Mutating a minibinder against a Spirosoma DUF3887 protein

The target is the DUF3887 domain-containing protein from Spirosoma pollinicola.

Target sequence: MNHTTLFLIAGLLAHVAQAQTFRASATNSKLDSLAKLAQRFTNNNQPDSLYALMGDDFKKAISMNRVKQVLRGINKEAGEWISLESQAVTGGVAHYKAVFKLMSFNFYISQDKQGKIYTYLFKPL

Starting binder sequence: SDEELLEFLKEELKPRHFGTSPELFEAFEEFLKRFEEEYGVSEEEIDANYFRYYMIFEKVLEEQ

The two are predicted to dock like this:
């Protein structure tokens, strides 16, 4: 069927995002790398790998089993995670527009002092 | 059901502020425990709908 259309949409969104990357600064390159790993592990339904990226404080609040349930739910309700479009970084929290096949979210990620995930949040647009 | 969760959350979340991701997930887990107890929803039902319930929770917070 029309699989080609999905790739064209993802490509266009990536070009628009480039203009905003400069304001995200070099200190945000670590957060960007962490966000891309989180995207990969979320998209590929790899909860063990995603959980390993999470910091101790975050793990006190969410269990491995809950991470599995979040990823299952995302794959079911939103489908493939197509793009991660940088929006802003405020107070150490990176904000992206996360475009999935079936819906889009505001996505927020931050790291603790050990470079592990402290914030991993999807919010409605 | 989603509607039962929505009504429960509207009553329980009125005027709250959650500042961090760990704090938010802790609050969500507390609400899920109370929702399970009050409406008799099974743990399996919570597990199967966890992300969808989380998105409803987030929507109610945004509307507060």

Every structure and binding effect described here is a computed prediction rather than a measurement.

Q: The binder's Phe51 rests against target Val70, Gly73, Ile74 and Phe105, its Tyr54 against target Leu121, and its Glu58 against target Lys123 and Pro124. Does F51M+Y54F+E58P reduce affinity for the target?

A: Yes, predicted affinity falls sharply, and no reliable binding pose emerges. Proline may disrupt the binder's third helix, which carries all three positions, but the mutations' effects cannot be separated. The starting design remains the parent, the best design so far, on which the next variant is built.

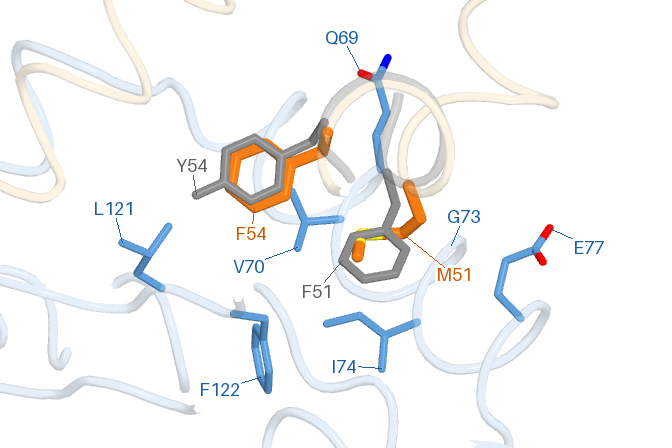
F51M+Y54F near target Val70, Ile74 and Leu121, with old side chains gray, new ones orange and target residues blue. Only one of the repeated predictions is pictured each time, with dashes for its possible hydrogen bonds; the description keeps to bonds found in a majority of the models.

Q: Binder Phe25, in the second helix, touches target Phe58 and Ile62. Binder Asp47, in the third, forms a salt bridge with target Arg66 and a hydrogen bond to Gln69. What's the binding outcome of F25Y+D47G?

A: A predicted improvement, and this becomes the parent. Tyr25 keeps the ring's contacts, reaches target Leu121 and hydrogen-bonds to the backbone of Tyr120. Gly47 gives up the aspartate's bonds, but binder Glu43 takes over the salt bridge. The added hydroxyl plausibly helps, though neither mutation is tested alone.

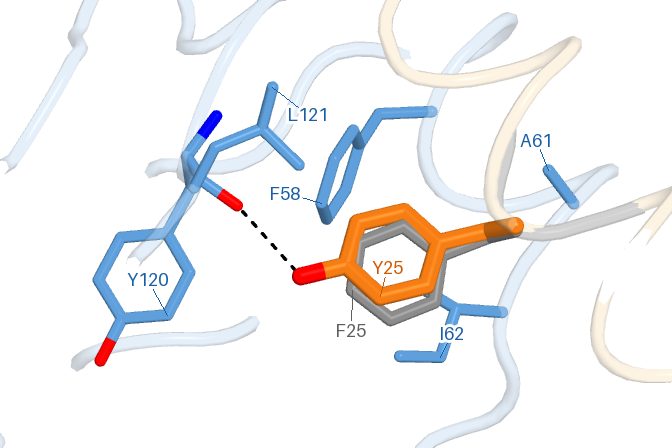
F25Y with target Phe58, Ile62, Tyr120 and Leu121.

Q: Binder Ser21, in the second helix, lies against target Thr119 and Leu121. Tighter or looser binding after S21H?

A: Much looser, by prediction, so the parent stays. The variant has no dependable pose, suggesting that an imidazole ring is too bulky this close to the target strand.

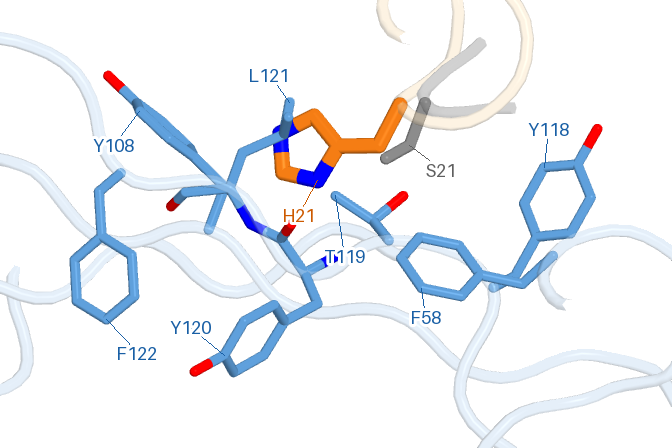
S21H laid onto the parent's pose, near target Tyr118, Thr119 and Leu121.

Q: Binder Phe51 now contacts target Val70, Gly73, Ile74, Phe105 and Phe122, while binder Tyr54 only grazes target Leu121 and Phe122. What happens to binding if we go with F51Y+Y54L?

A: Modelled binding gets far weaker, and the pair is dropped. No clear pose is found. Burying a hydroxyl in the nonpolar patch around binder position 51 could be costly, although this variant does not isolate that effect.

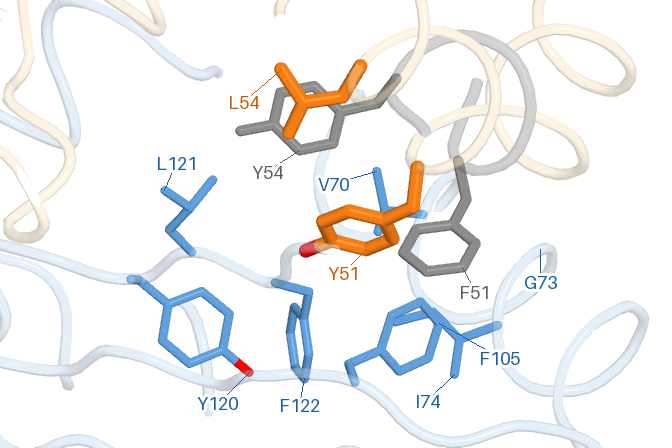
F51Y+Y54L with target Val70, Ile74, Phe105 and Leu121.

Q: Binder Ser21 still touches target Thr119 and Leu121. Any binding benefit from S21A?

A: Yes, a predicted benefit, and the mutation is carried forward. Ala21 keeps only the contact with target Thr119, so added contacts do not explain the gain. Alanine favors a helix and has no hydroxyl to desolvate, which may suit a spot too cramped for histidine.

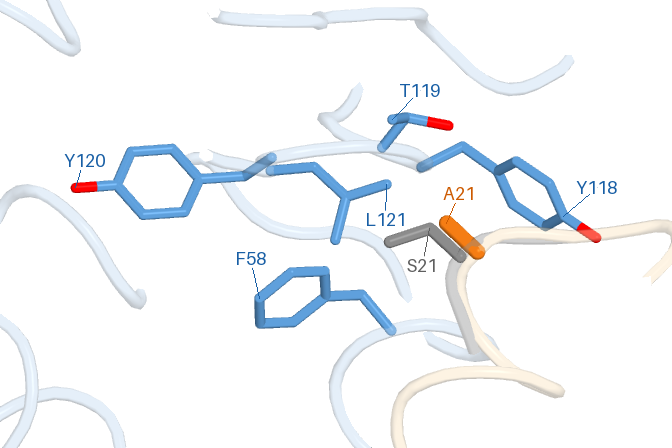
S21A with target Phe58, Thr119 and Leu121.

Q: Binder Tyr50, in the third helix, lies along a target helix at Arg66, Gln69 and Val70. Does Y50H reduce the binder's affinity?

A: No, predicted affinity seems steady, and the parent keeps tyrosine. His50 touches only target Arg66, so a smaller flat ring may be enough here.

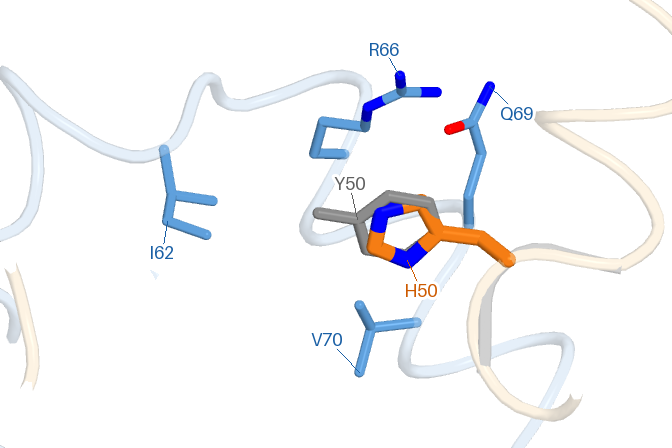
Y50H with target Arg66, Gln69 and Val70.

Q: Binder Pro22, early in the second helix, meets target Asp57 and Tyr118. What's the binding outcome of P22A?

A: A computed improvement, giving a new parent. Ala22 just brushes target Phe58 and Ala61. Binder Tyr54 gains a hydrogen bond to the backbone of target Phe122, while binder Tyr25 loses contact with target Ala61 and Ile62. Removing the rigid proline may let the binder settle differently.

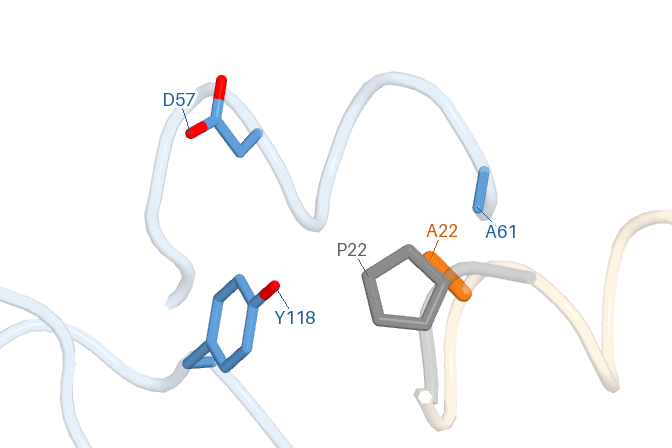
P22A with target Asp57, Ala61 and Tyr118.

Q: Binder Tyr50 still covers target Arg66, Gln69 and Val70. Tighter or looser binding after Y50L?

A: Looser, as modelled, so tyrosine stays. Leu50 touches the same residues, but binder Tyr54 trades its hydrogen bond for contact with target Leu121. Since histidine is tolerated, a flat ring with a polar group may suit this partly polar surface better than a branched hydrocarbon.

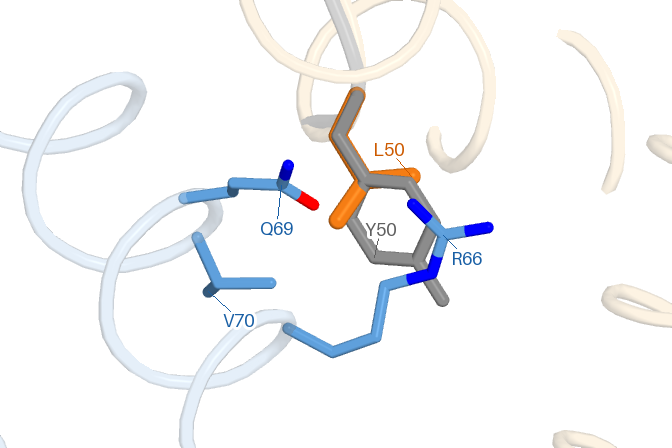
Y50L with target Arg66, Gln69 and Val70.

Q: Binder Ala21 touches target Thr119. Binder Glu29 forms a salt bridge with target Arg66, which binder Ile46 grazes. What happens to binding with A21G+E29N+I46V?

A: It is predicted to get much weaker, and none of the mutations is kept. Gly21 and Val46 make only faint contacts, and Asn29 swaps the salt bridge for a hydrogen bond to the backbone of target Ala61. The lost charge pair and a helix loosened by glycine could both contribute.

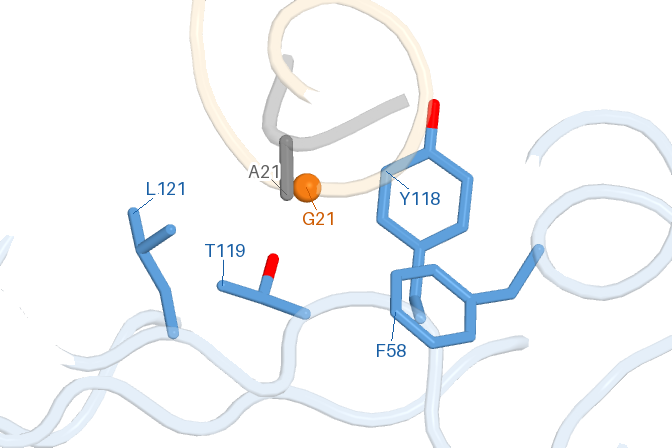
A21G with target Phe58, Tyr118, Thr119 and Leu121.

Q: Binder Phe51 occupies the patch around target Val70, Ile74 and Phe122, and binder Glu58 touches target Lys123 and Pro124. Any binding benefit from F51E+E58R?

A: None. The pair is a large predicted liability, and the parent stands. No convincing pose remains. Glutamate would put a charge among nonpolar groups, and arginine might repel target Lys123; either could be responsible.

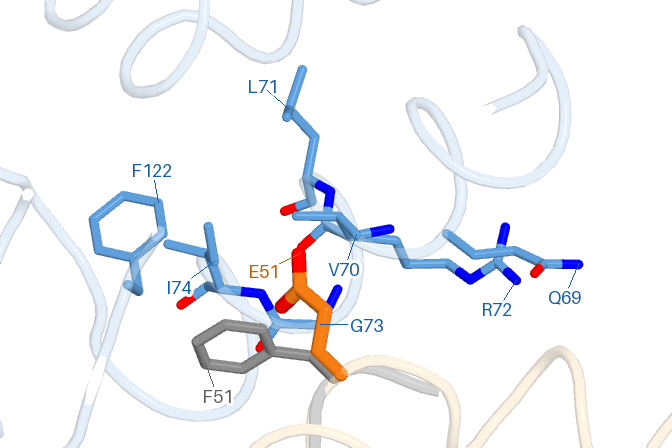
F51E laid onto the parent's pose, near target Val70, Gly73, Ile74 and Phe122.

Q: Binder Leu24, in the second helix, contacts target Leu121, and binder Lys59, in the third, contacts target Pro124. Does L24F+K59E reduce affinity?

A: Yes, computed affinity decreases, so both are discarded. The new residues keep the same partners, and binder Tyr25 even regains target Ala61 and Ile62. The contacts do not explain the loss.

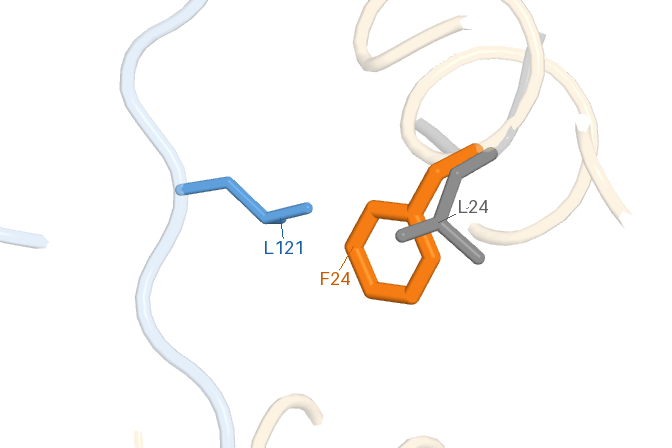
L24F with target Leu121.

Q: Binder Ala22 lightly touches target Phe58 and Ala61. What's the binding outcome of A22D?

A: A large predicted reduction, so alanine stays. There is no trustworthy pose to inspect, but proline here touched target Asp57, so a carboxylate might be repelled by that residue.

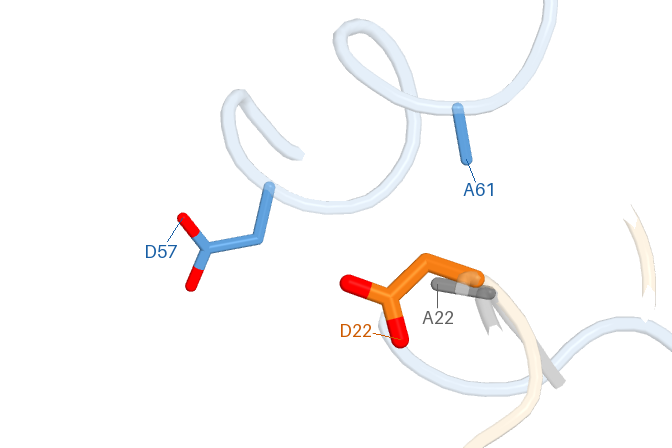
A22D with target Asp57 and Ala61.

Q: In the third helix, binder Met55 sits against target Phe105, Lys123 and Pro124, and binder Glu62 skims that proline. Tighter or looser binding after M55I+E62W?

A: Neither, really, in the prediction, and the parent is unchanged. The pose shifts, with Ile55 retaining target Phe105 and Pro124 and Trp62 hardly reaching target Lys123. Another hydrophobic side chain appears able to stand in for methionine.

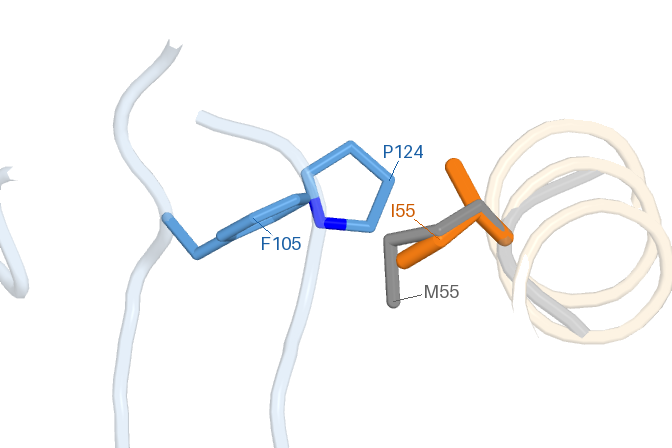
M55I with target Phe105 and Pro124, the parent laid onto the new pose.

Q: Binder Tyr54 hydrogen-bonds to the backbone of target Phe122. Binder Met55 and Glu58 both touch target Lys123 and Pro124, with the methionine also meeting target Phe105. What happens to binding if we go with Y54L+M55L+E58N?

A: It is predicted to improve, and all three enter the parent. Leu54 loses the hydrogen bond and only grazes target Leu121, Leu55 keeps methionine's partners, and Asn58 retains target Lys123. Binder Tyr25 regains target Ala61 and Ile62. No single mutation can take the credit, but the tolerance of Y54L here points toward F51Y as the problem in their earlier pairing.

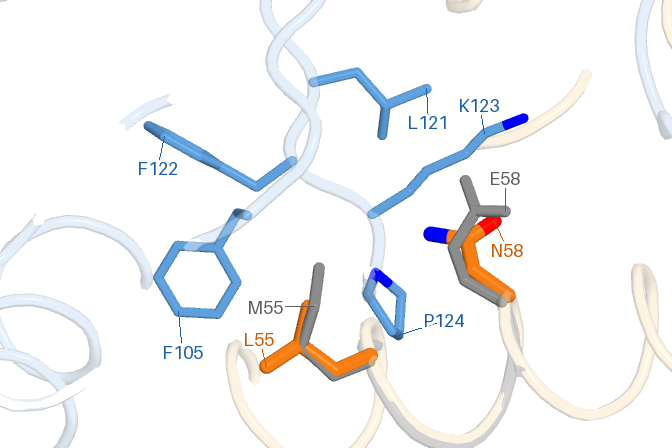
M55L+E58N with target Phe105, Lys123 and Pro124, the previous parent laid onto the new pose.

Q: Late in the third helix, binder Leu61 has no consistent target contact, and binder Glu62 brushes target Lys123 and Pro124. Any binding benefit from L61A+E62D?

A: None. It's a predicted liability and is not kept. Asp62 gains a salt bridge with target Lys123, but binder Thr20 loses contact with target Tyr118. Aspartate is a poor helix former and Leu61 may support the binder's fold, so structural costs could outweigh the new charge pair.

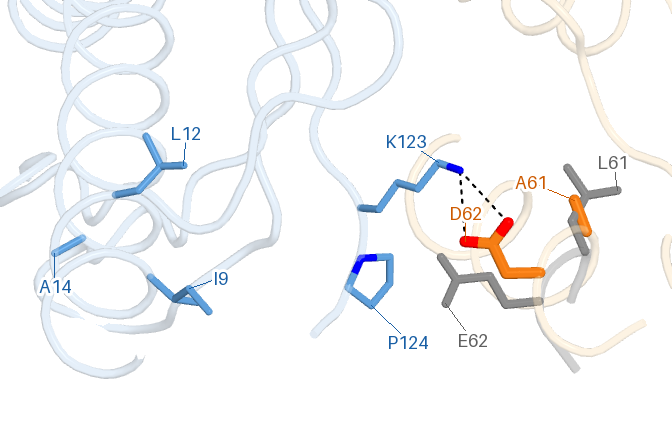
L61A+E62D with target residues including Lys123 and Pro124.

Q: Binder Leu55 rests on target Phe105, Lys123 and Pro124. Does the reversion L55M reduce affinity?

A: No, modelled affinity holds steady, and the parent keeps leucine. Met55 adds contact with target Phe122, while binder Thr20 loses target Tyr118. The two side chains seem interchangeable, suggesting that the earlier triple mutation owes its gain more to Y54L, E58N or both.

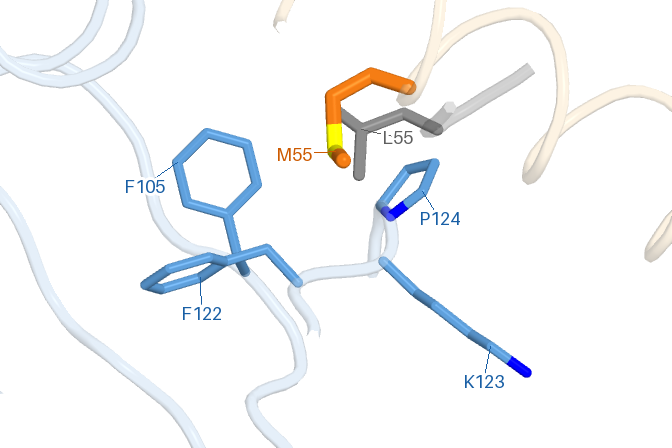
L55M with target Phe105, Phe122, Lys123 and Pro124.

Q: Binder Tyr50 contacts target Arg66, Gln69 and Val70, and binder Leu55 contacts target Phe105, Lys123 and Pro124. The binder's terminal Gln64 has no lasting target contact. What's the binding outcome of Y50W+L55E+Q64T?

A: A steep predicted reduction, leaving the parent in place. The binder cannot be placed with confidence. A charge against target Phe105 and Pro124 is a plausible cause, as is tryptophan's bulk.

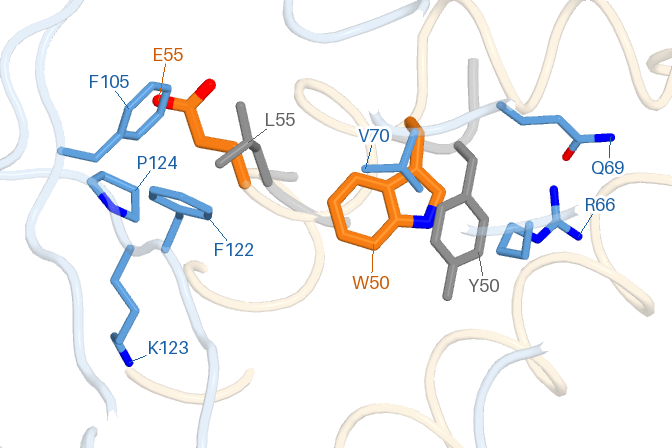
Y50W+L55E with target Arg66, Val70, Phe105 and Pro124.

Q: Binder Phe51 spans target Val70, Gly73 and Ile74 on a helix and Phe105 and Phe122 on strands. Tighter or looser binding after F51G?

A: Looser, the prediction says, so phenylalanine stays. Gly51 makes no stable target contact and presumably leaves the hydrophobic patch uncovered.

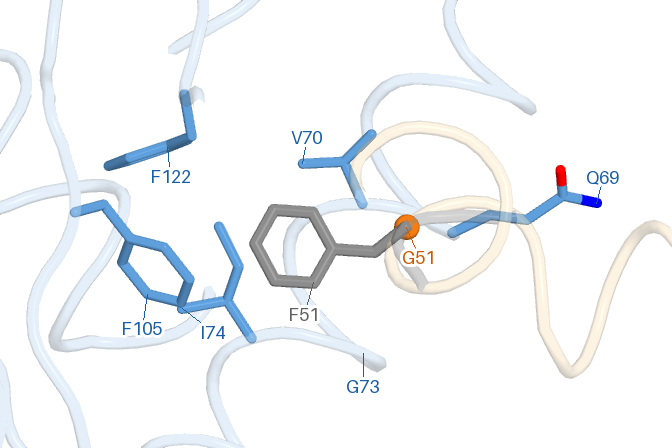
F51G with target Val70, Gly73, Ile74, Phe105 and Phe122.

The best design overall carries S21A+P22A+F25Y+D47G+Y54L+M55L+E58N. It is predicted to bind far better than the starting design, with a confidently modelled interface.

Final sequence: SDEELLEFLKEELKPRHFGTAAELYEAFEEFLKRFEEEYGVSEEEIGANYFRYLLIFNKVLEEQ

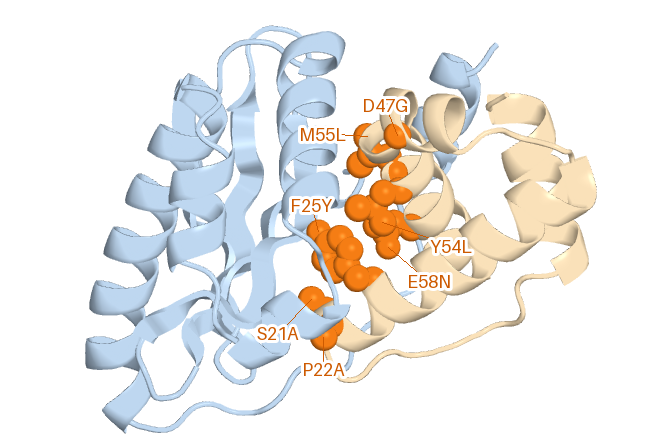
The final complex, with the target pale blue, the binder pale orange and side chains that differ from the start as orange spheres.

The predictions favor a binder with an aromatic anchor on each of two helices. Binder Phe51 covers the hydrophobic patch of target Val70, Gly73, Ile74, Phe105 and Phe122, and every variant that replaces it fares worse. Binder Tyr25, introduced alongside Gly47, lies against target Phe58, Ala61, Ile62 and Leu121 and hydrogen-bonds to the backbone of Tyr120.

Around these anchors, the predictions favor alanine at binder positions 21 and 22, tyrosine or histidine at 50, and a hydrophobic residue such as leucine or methionine at 55, with Leu54 and Asn58 as a pair. Binder Thr20, Leu24 and Lys59 add contacts with target Tyr118, Leu121 and Pro124, respectively. Binder Glu29 and Arg52 supply opposite charges for target Arg66 and Glu77.

The clearest things to avoid in the binder are bulk at 21, negative charge at 22, leucine at 50 and loss of the ring at 51. Charge at 51 or 55 and proline at 58 also look unfavorable, though they appear only in combined mutations. An extra contact or salt bridge does not by itself ensure better predicted binding.